# Redesigning a minibinder against a Shewanella MqsR toxin

The target was a type II toxin-antitoxin system MqsR family toxin from Shewanella: MVTSKRKPTYNLTSIQKALKTVKTLKMTFSARRDATDLGFDDQDVISAIQSIQAKDFYKTMPSIDPSYPYQDVYKFMYKELYIYIKFQDINGSFVVSFKEV

The starting design was an 88-residue minibinder: ASAAARLRSAAIRARAQAILEAIRDRYGPEAYARGLIRFQMLNEYLDRNEETEEMTEEEAELALAMFVEDLQEDLDELEEEEEEEEEQ

A model of the two together, with the target as the first chain:
């Protein structure tokens, strides 16, 4: 199983630095729907991302299109919600996938 | 909209369509039907950006990446539904 990597593809601190403000937040279309369903605005999503700790890392996974970079998955508790979040670096911008699990 | 912006949008739509056809070939018609919804969302996004501002190549690549990830989530969801049906 290729998904057994123990280290993230991306440095968590770098992700958090890139995603300090809503201006740099690039969410998938589904992630915006799911965040809205939870009552999260963009600042809430940013705050959740800033709360992630290295121990919350879950796995690295490939994209369904092999031309795309690997994705890092984190699972963590935020405001009593268990959140599944993915990060993928597209040309220096992180694309964020977000949902409750 | 400028000719450059239209060319960038056309290239992204063509790439997205090719990915969607590959999904149909590999995962079947239900995956394709869900992917068509995502393709429509992408096209609406591209249409708005052509009308209101010029889309950069970087912005177009991000839009395509968002489409691919939405497809990924749709495929994961379909896999869960198929597992539930088999358990009944």

The site combined the target's hydrophobic Phe29, Ile64, Tyr68 and Ile90 with its polar Thr28, Ser30 and Ser97 and positively charged Lys86 and Lys99. The binder laid helix 3 across this surface, while helix 2 met the target's Phe29. All structures and outcomes here were computed, and none was tested by experiment. Each mutant was built on the current lead, the best design up to that point, and its substitutions were kept only if it took over.

1. For the A65E mutant, predicted affinity fell far below that of the starting design. The binder's Ala65 had nestled against the target's Tyr68 and Ile90, a greasy setting that plausibly disfavored a larger, negative side chain. The mutant could not be placed reliably on the target, so its contacts were unknown.

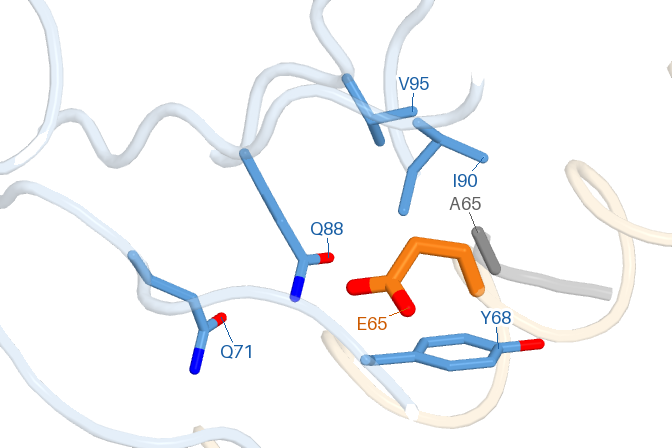
A65E, with the old side chain in gray, the new one in orange, and target residues including Tyr68 and Ile90 in blue. Each close-up shows one of several predicted models, with close polar atoms joined by dashes; only those that persist from model to model count as bonds in the text.

2. According to the prediction, the I19V and Y45I mutant bound about as well as the current lead. The binder's Val19 settled against the target's Ile64 and Asp65, while Ile45 gave up the tyrosine's contact with target Phe29. Gain and loss may have cancelled out.

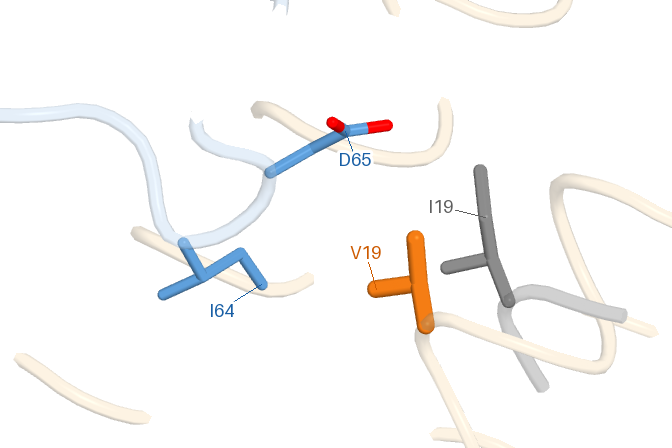
I19V beside the target's Ile64 and Asp65.

3. D76E appeared beneficial to modelled binding and was carried forward. The binder's Asp76 had made no lasting contact, but Glu76 formed a salt bridge with the target's Lys86, probably because the extra methylene brought its charge within reach. The binder's Glu69 and Gln72 also gained hydrogen bonds to target Gln71.

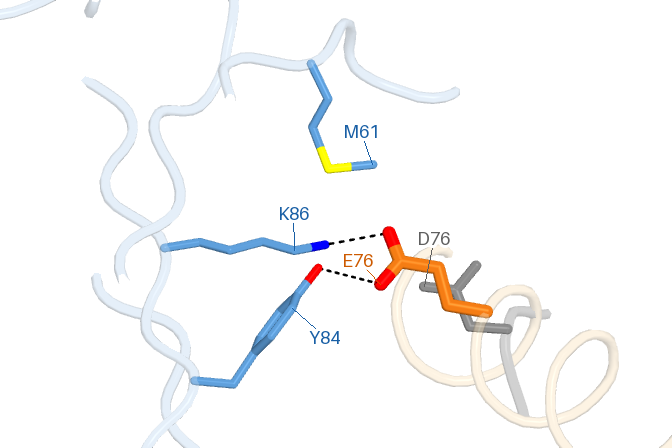
D76E with the target's Met61, Tyr84 and Lys86.

4. After A65R and E73P, predicted binding was reduced. The binder's Arg65 kept alanine's packing and added hydrogen bonds to the target's Gln88 and Asp89 backbone. Pro73 rested on target Tyr84 but lost glutamate's links to Lys86, Lys99 and Ser97. That loss, along with proline's tendency to disrupt helices, may have outweighed the gains.

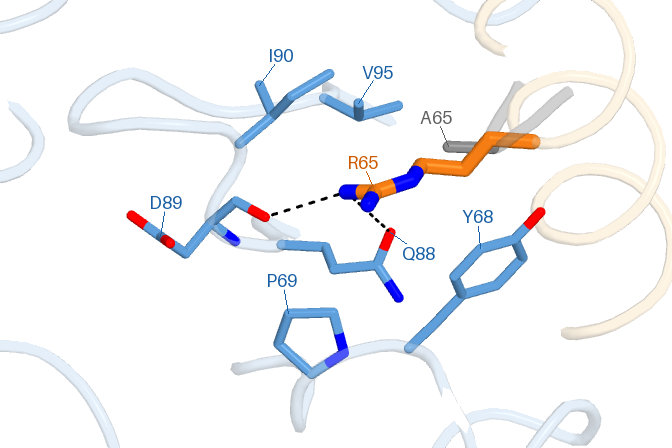
A65R among the target's Tyr68, Gln88, Asp89 and Ile90.

5. With M41R, computed binding stayed about level with the current lead. The binder's Met41 had leaned on the target's Phe29, whereas arginine found no stable partner, and binder Leu42, Tyr45 and Met66 also left that ring. A new hydrogen bond from binder Arg38 to target Ser30 may have compensated.

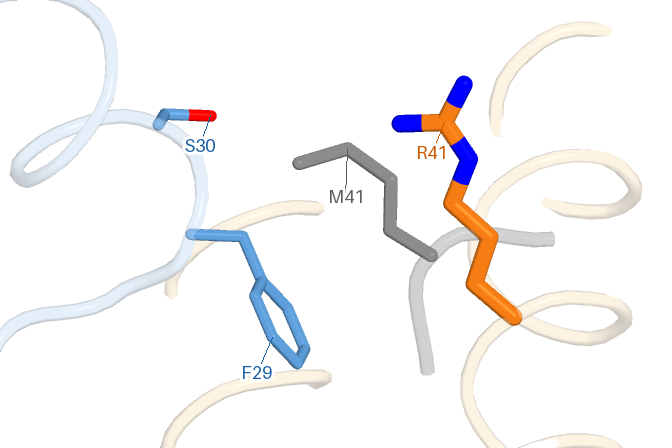
M41R near the target's Phe29 and Ser30.

6. The R15Q and Y45N mutant was expected to bind far less strongly. The binder's Arg15 had only grazed target Tyr68, while Tyr45 had lain against target Phe29, and neither replacement held a contact. Since isoleucine at 45 had lost Phe29 without an overall penalty, that loss alone was an incomplete explanation. Here binder Met66 also came away from the target's Lys26 and Met27.

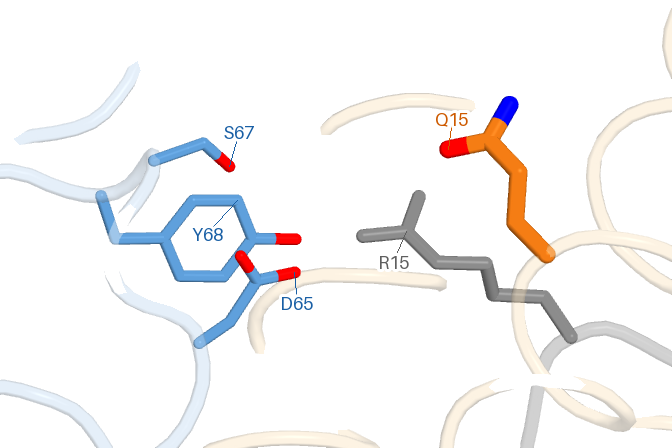
R15Q with the target's Asp65, Ser67 and Tyr68.

7. For the L64I and D70T mutant, predicted affinity fell. Binder position 64 remained marginal, but Asp70 had hydrogen-bonded to the target's Thr28 and Ser30 and the backbone of Phe29 and Ser30, all of which Thr70 merely brushed. A carboxylate suits the exposed backbone amides at the start of a helix, making D70T the likelier cause.

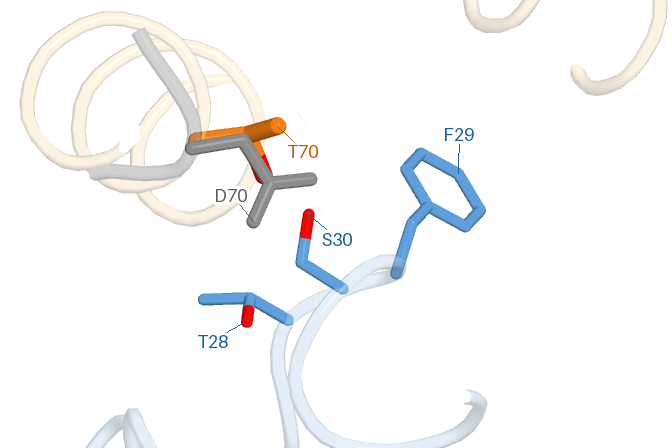
D70T beside the target's Thr28, Phe29 and Ser30.

8. The prediction had the E58Q and E73D mutant binding better, and it became the current lead. Unlike the unengaged Glu58, the binder's Gln58 hydrogen-bonded to the target's Asn91 and Ile90 backbone, perhaps because an amide can donate hydrogen bonds. The shorter Asp73 kept target Lys86 and Ser97 but let go of Lys99. Neither substitution was tested alone.

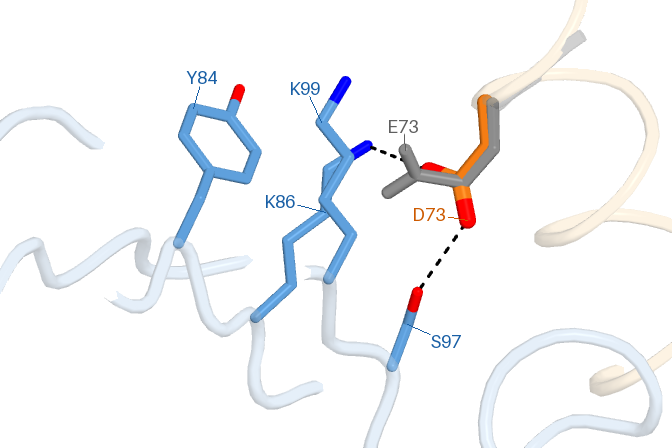
E73D with the target's Tyr84, Lys86, Ser97 and Lys99.

9. R38V and D73N together appeared to help modelled binding, and both were kept. The binder's Val38, like the arginine before it, only skimmed the target. Asn73 traded the salt bridge with target Lys86 for a hydrogen bond and retained Ser97. Position 73 apparently needed no charge, though the contacts did not explain the gain.

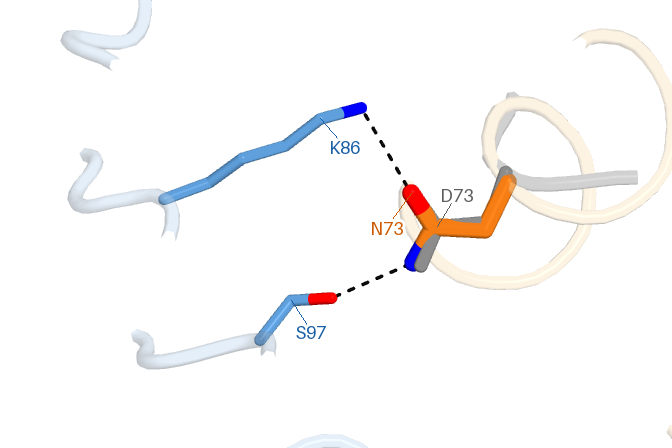
D73N beside the target's Lys86 and Ser97.

10. Binding after R15I and A63F was computed to be weaker. Binder position 15 had no persistent contact before or after, and Phe63 made only the glancing contact with target Phe29 that alanine had. Binder Glu76 lost a hydrogen bond to target Tyr84, but the cause of the decline was unclear.

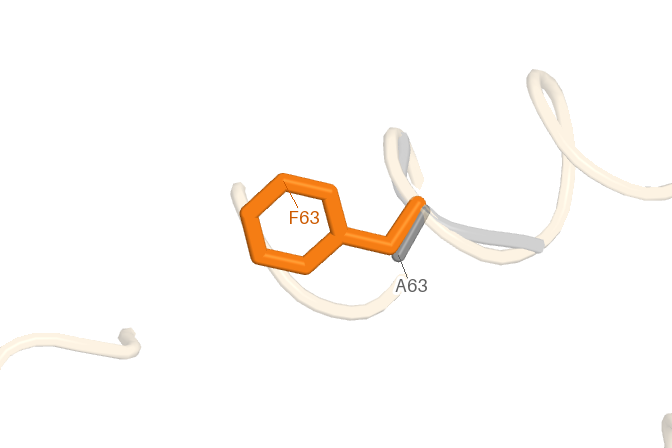
A63F, with no target residue near enough to be drawn.

11. With M41Y and L71W, predicted binding deteriorated. The binder's Tyr41 kept methionine's contact with target Phe29 but lost Arg33, while Trp71 engaged target Ile64 more fully than leucine had. Binder Val68 lost Ile64, and Asp70 lost its bond to the target's Phe29 backbone, suggesting that the bulky rings unsettled their neighbors.

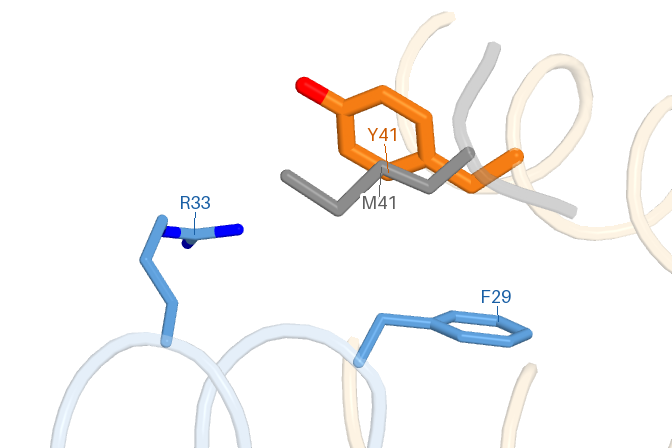
M41Y with the target's Phe29 and Arg33.

12. The R15K and L62I mutant was expected to bind about as strongly as the current lead. Binder position 15 again stayed out of the interface. Ile62 preserved leucine's packing against the target's Lys26 and Ser93 but not Ile90, a change of hydrophobic shape that seemed tolerable.

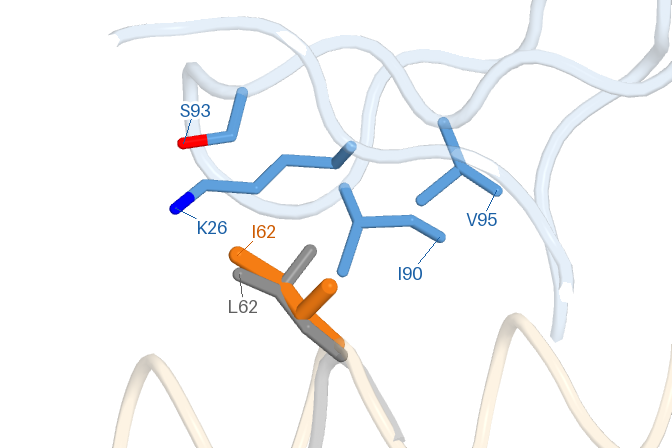
L62I among the target's Lys26, Ile90, Ser93 and Val95.

13. For the V68M mutant, computed affinity stayed level. The binder's Val68 had touched the target's Ile64 and Tyr68, and methionine touched Asp65 and Tyr68 instead. The longer, flexible chain seemed to rearrange the local contacts without a net benefit.

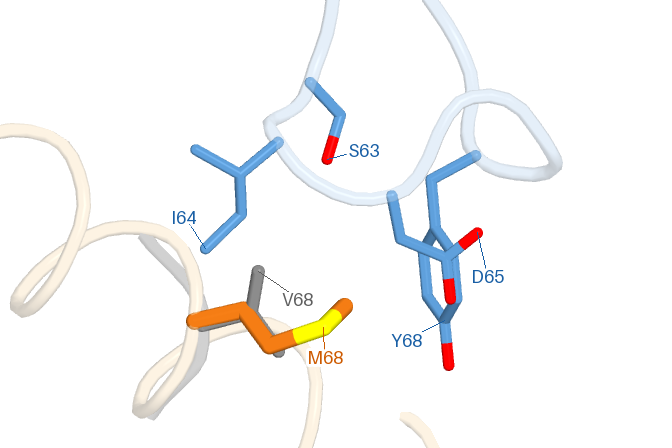
V68M near the target's Ile64, Asp65 and Tyr68.

14. According to the prediction, the A63E and E76R mutant bound far worse. The binder's Glu63 lost alanine's faint contact with target Phe29. Arg76 lay against target Tyr84, but forfeited glutamate's hydrogen bond to it and the salt bridge with Lys86, and brought positive charge near target Lys99. Charge reversal was a plausible cause, although A63E may have contributed.

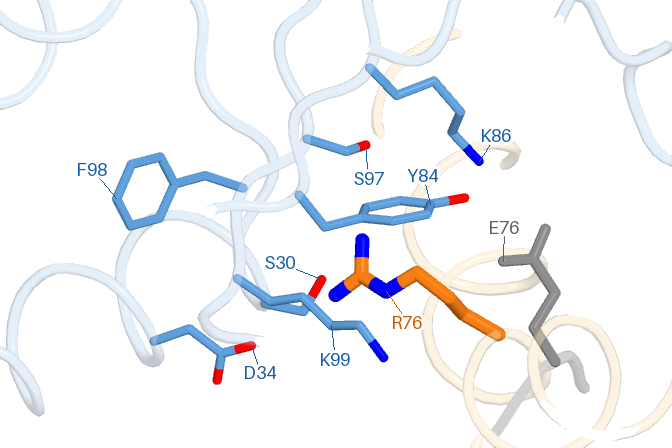
E76R with target residues including Tyr84, Lys86 and Lys99.

15. Q58Y with E80D appeared inconsequential for predicted binding. The binder's Tyr58 swapped glutamine's hydrogen bond to the target's Ile90 backbone for one to Ser93. The shorter Asp80 lost glutamate's salt bridge with target Lys99, which seemed dispensable in this pairing.

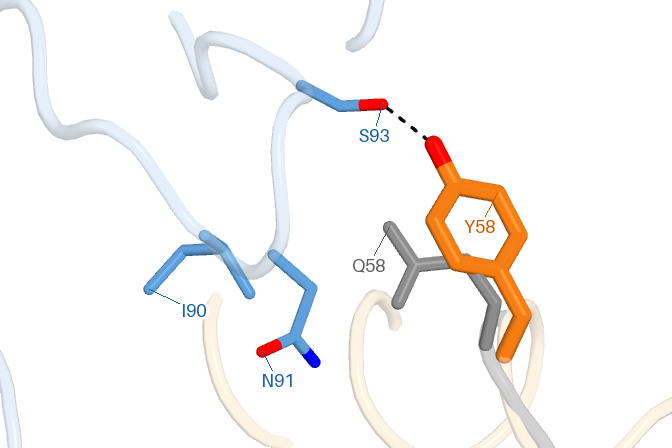
Q58Y beside the target's Ile90, Asn91 and Ser93.

16. After V68W and Q72L, modelled binding was sharply reduced. The binder's Trp68 met target Asp65 in place of Ile64 and Tyr68. Leu72 still touched target Ile64 but could not reproduce glutamine's hydrogen bonds to the target's Gln71 and the backbone of Pro62 and Ile64. The missing bonds, tryptophan's bulk or both could have been responsible.

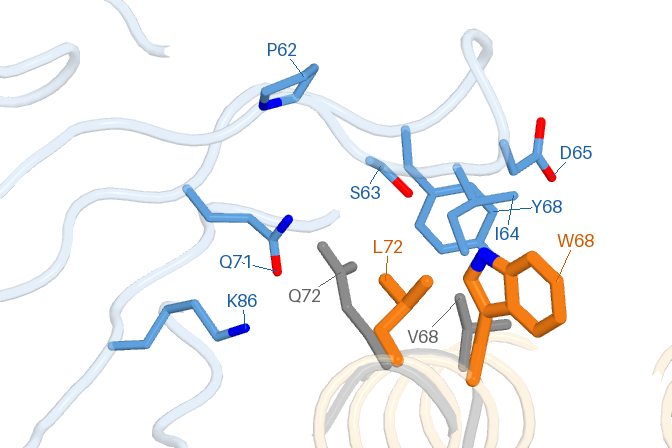
Q72L and V68W with the target's Pro62, Ile64, Asp65, Tyr68 and Gln71.

17. With I19Y and E69I, predicted binding improved, and both were carried forward. The binder's Tyr19 hydrogen-bonded to target Asp65, which isoleucine had scarcely reached. Ile69 surrendered glutamate's polar links to the target's Gln71 and Lys86, kept Thr28, and added packing against Tyr68, Gln88, Ile90 and Val95. This largely nonpolar patch may have preferred a hydrophobic partner, but the two substitutions' effects could not be separated.

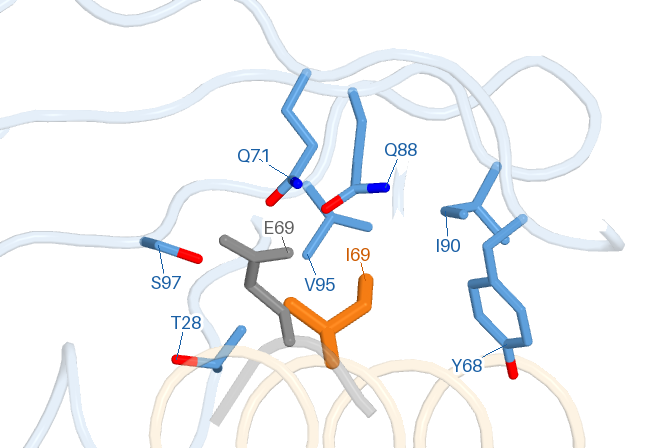
E69I among the target's Thr28, Tyr68, Gln88, Ile90 and Val95.

18. The V68L and L75V mutant was expected to bind about as strongly as the current lead. The binder's Leu68 added target Ile64 to valine's contact with target Tyr68, while shortening binder Leu75 removed its own contact with Ile64. One change may have offset the other.

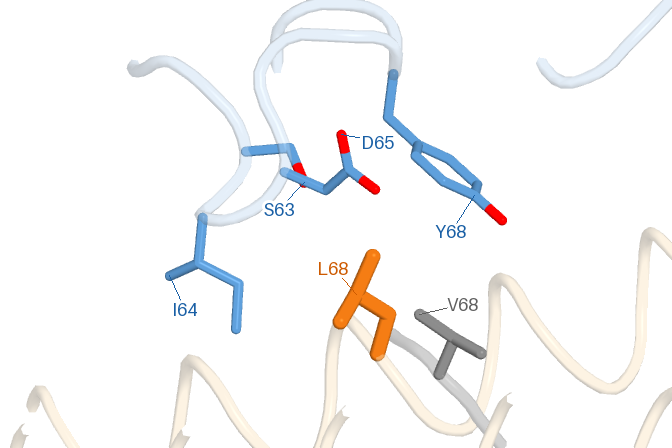
V68L near the target's Ile64, Asp65 and Tyr68.

The best design overall was mutant 17: ASAAARLRSAAIRARAQAYLEAIRDRYGPEAYARGLIVFQMLNEYLDRNEETEEMTEQEAELALAMFVIDLQNDLEELEEEEEEEEEQ

It differed from the start by I19Y, R38V, E58Q, E69I, E73N and D76E. Its interface was modelled with confidence, and it was predicted to bind far better than the starting design.

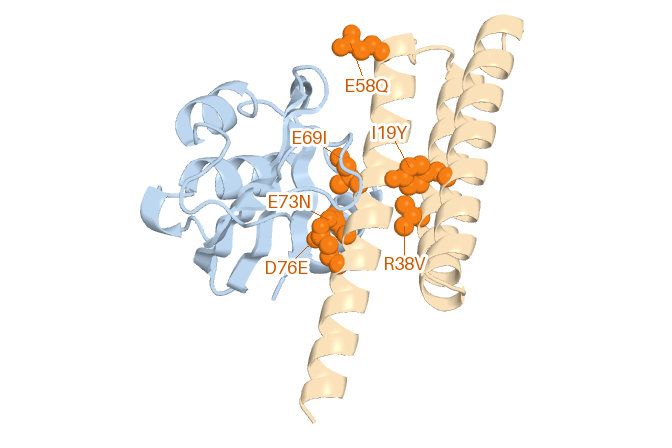
The final complex, with the target in pale blue, the binder in pale orange and side chains that differ from the start as orange spheres.

The predictions favored a binder whose helix 3 matched the changing chemistry of the site. Hydrophobic Leu62, Met66 and Ile69 covered the target's Lys26 to Phe29 stretch and its Ile90 and Val95 patch, while binder Val68 and Leu75 met target Tyr68 and Ile64. From helix 2, Met41, Leu42 and Tyr45 gathered around target Phe29. Modest hydrophobic swaps at binder positions 62, 68 and 75 were tolerated.

The favored polar residues on the binder were Asp70 for the target's Thr28 to Ser30 segment, Gln72 for the backbone around target Ile64, Asn73 for target Lys86 and Ser97, and Tyr19 for target Asp65. Binder Glu76 and Glu77 paired with the target's Lys86 and Lys99, and lengthening the acid at 76 was the only gain traced to a single substitution.

The predictions most directly disfavored glutamate at binder position 65. Paired substitutions also argued, less conclusively, against arginine at 76, proline at 73, asparagine at 45, large rings at 41, 63, 68 or 71, and giving up the hydrogen bonds of Asp70 or Gln72.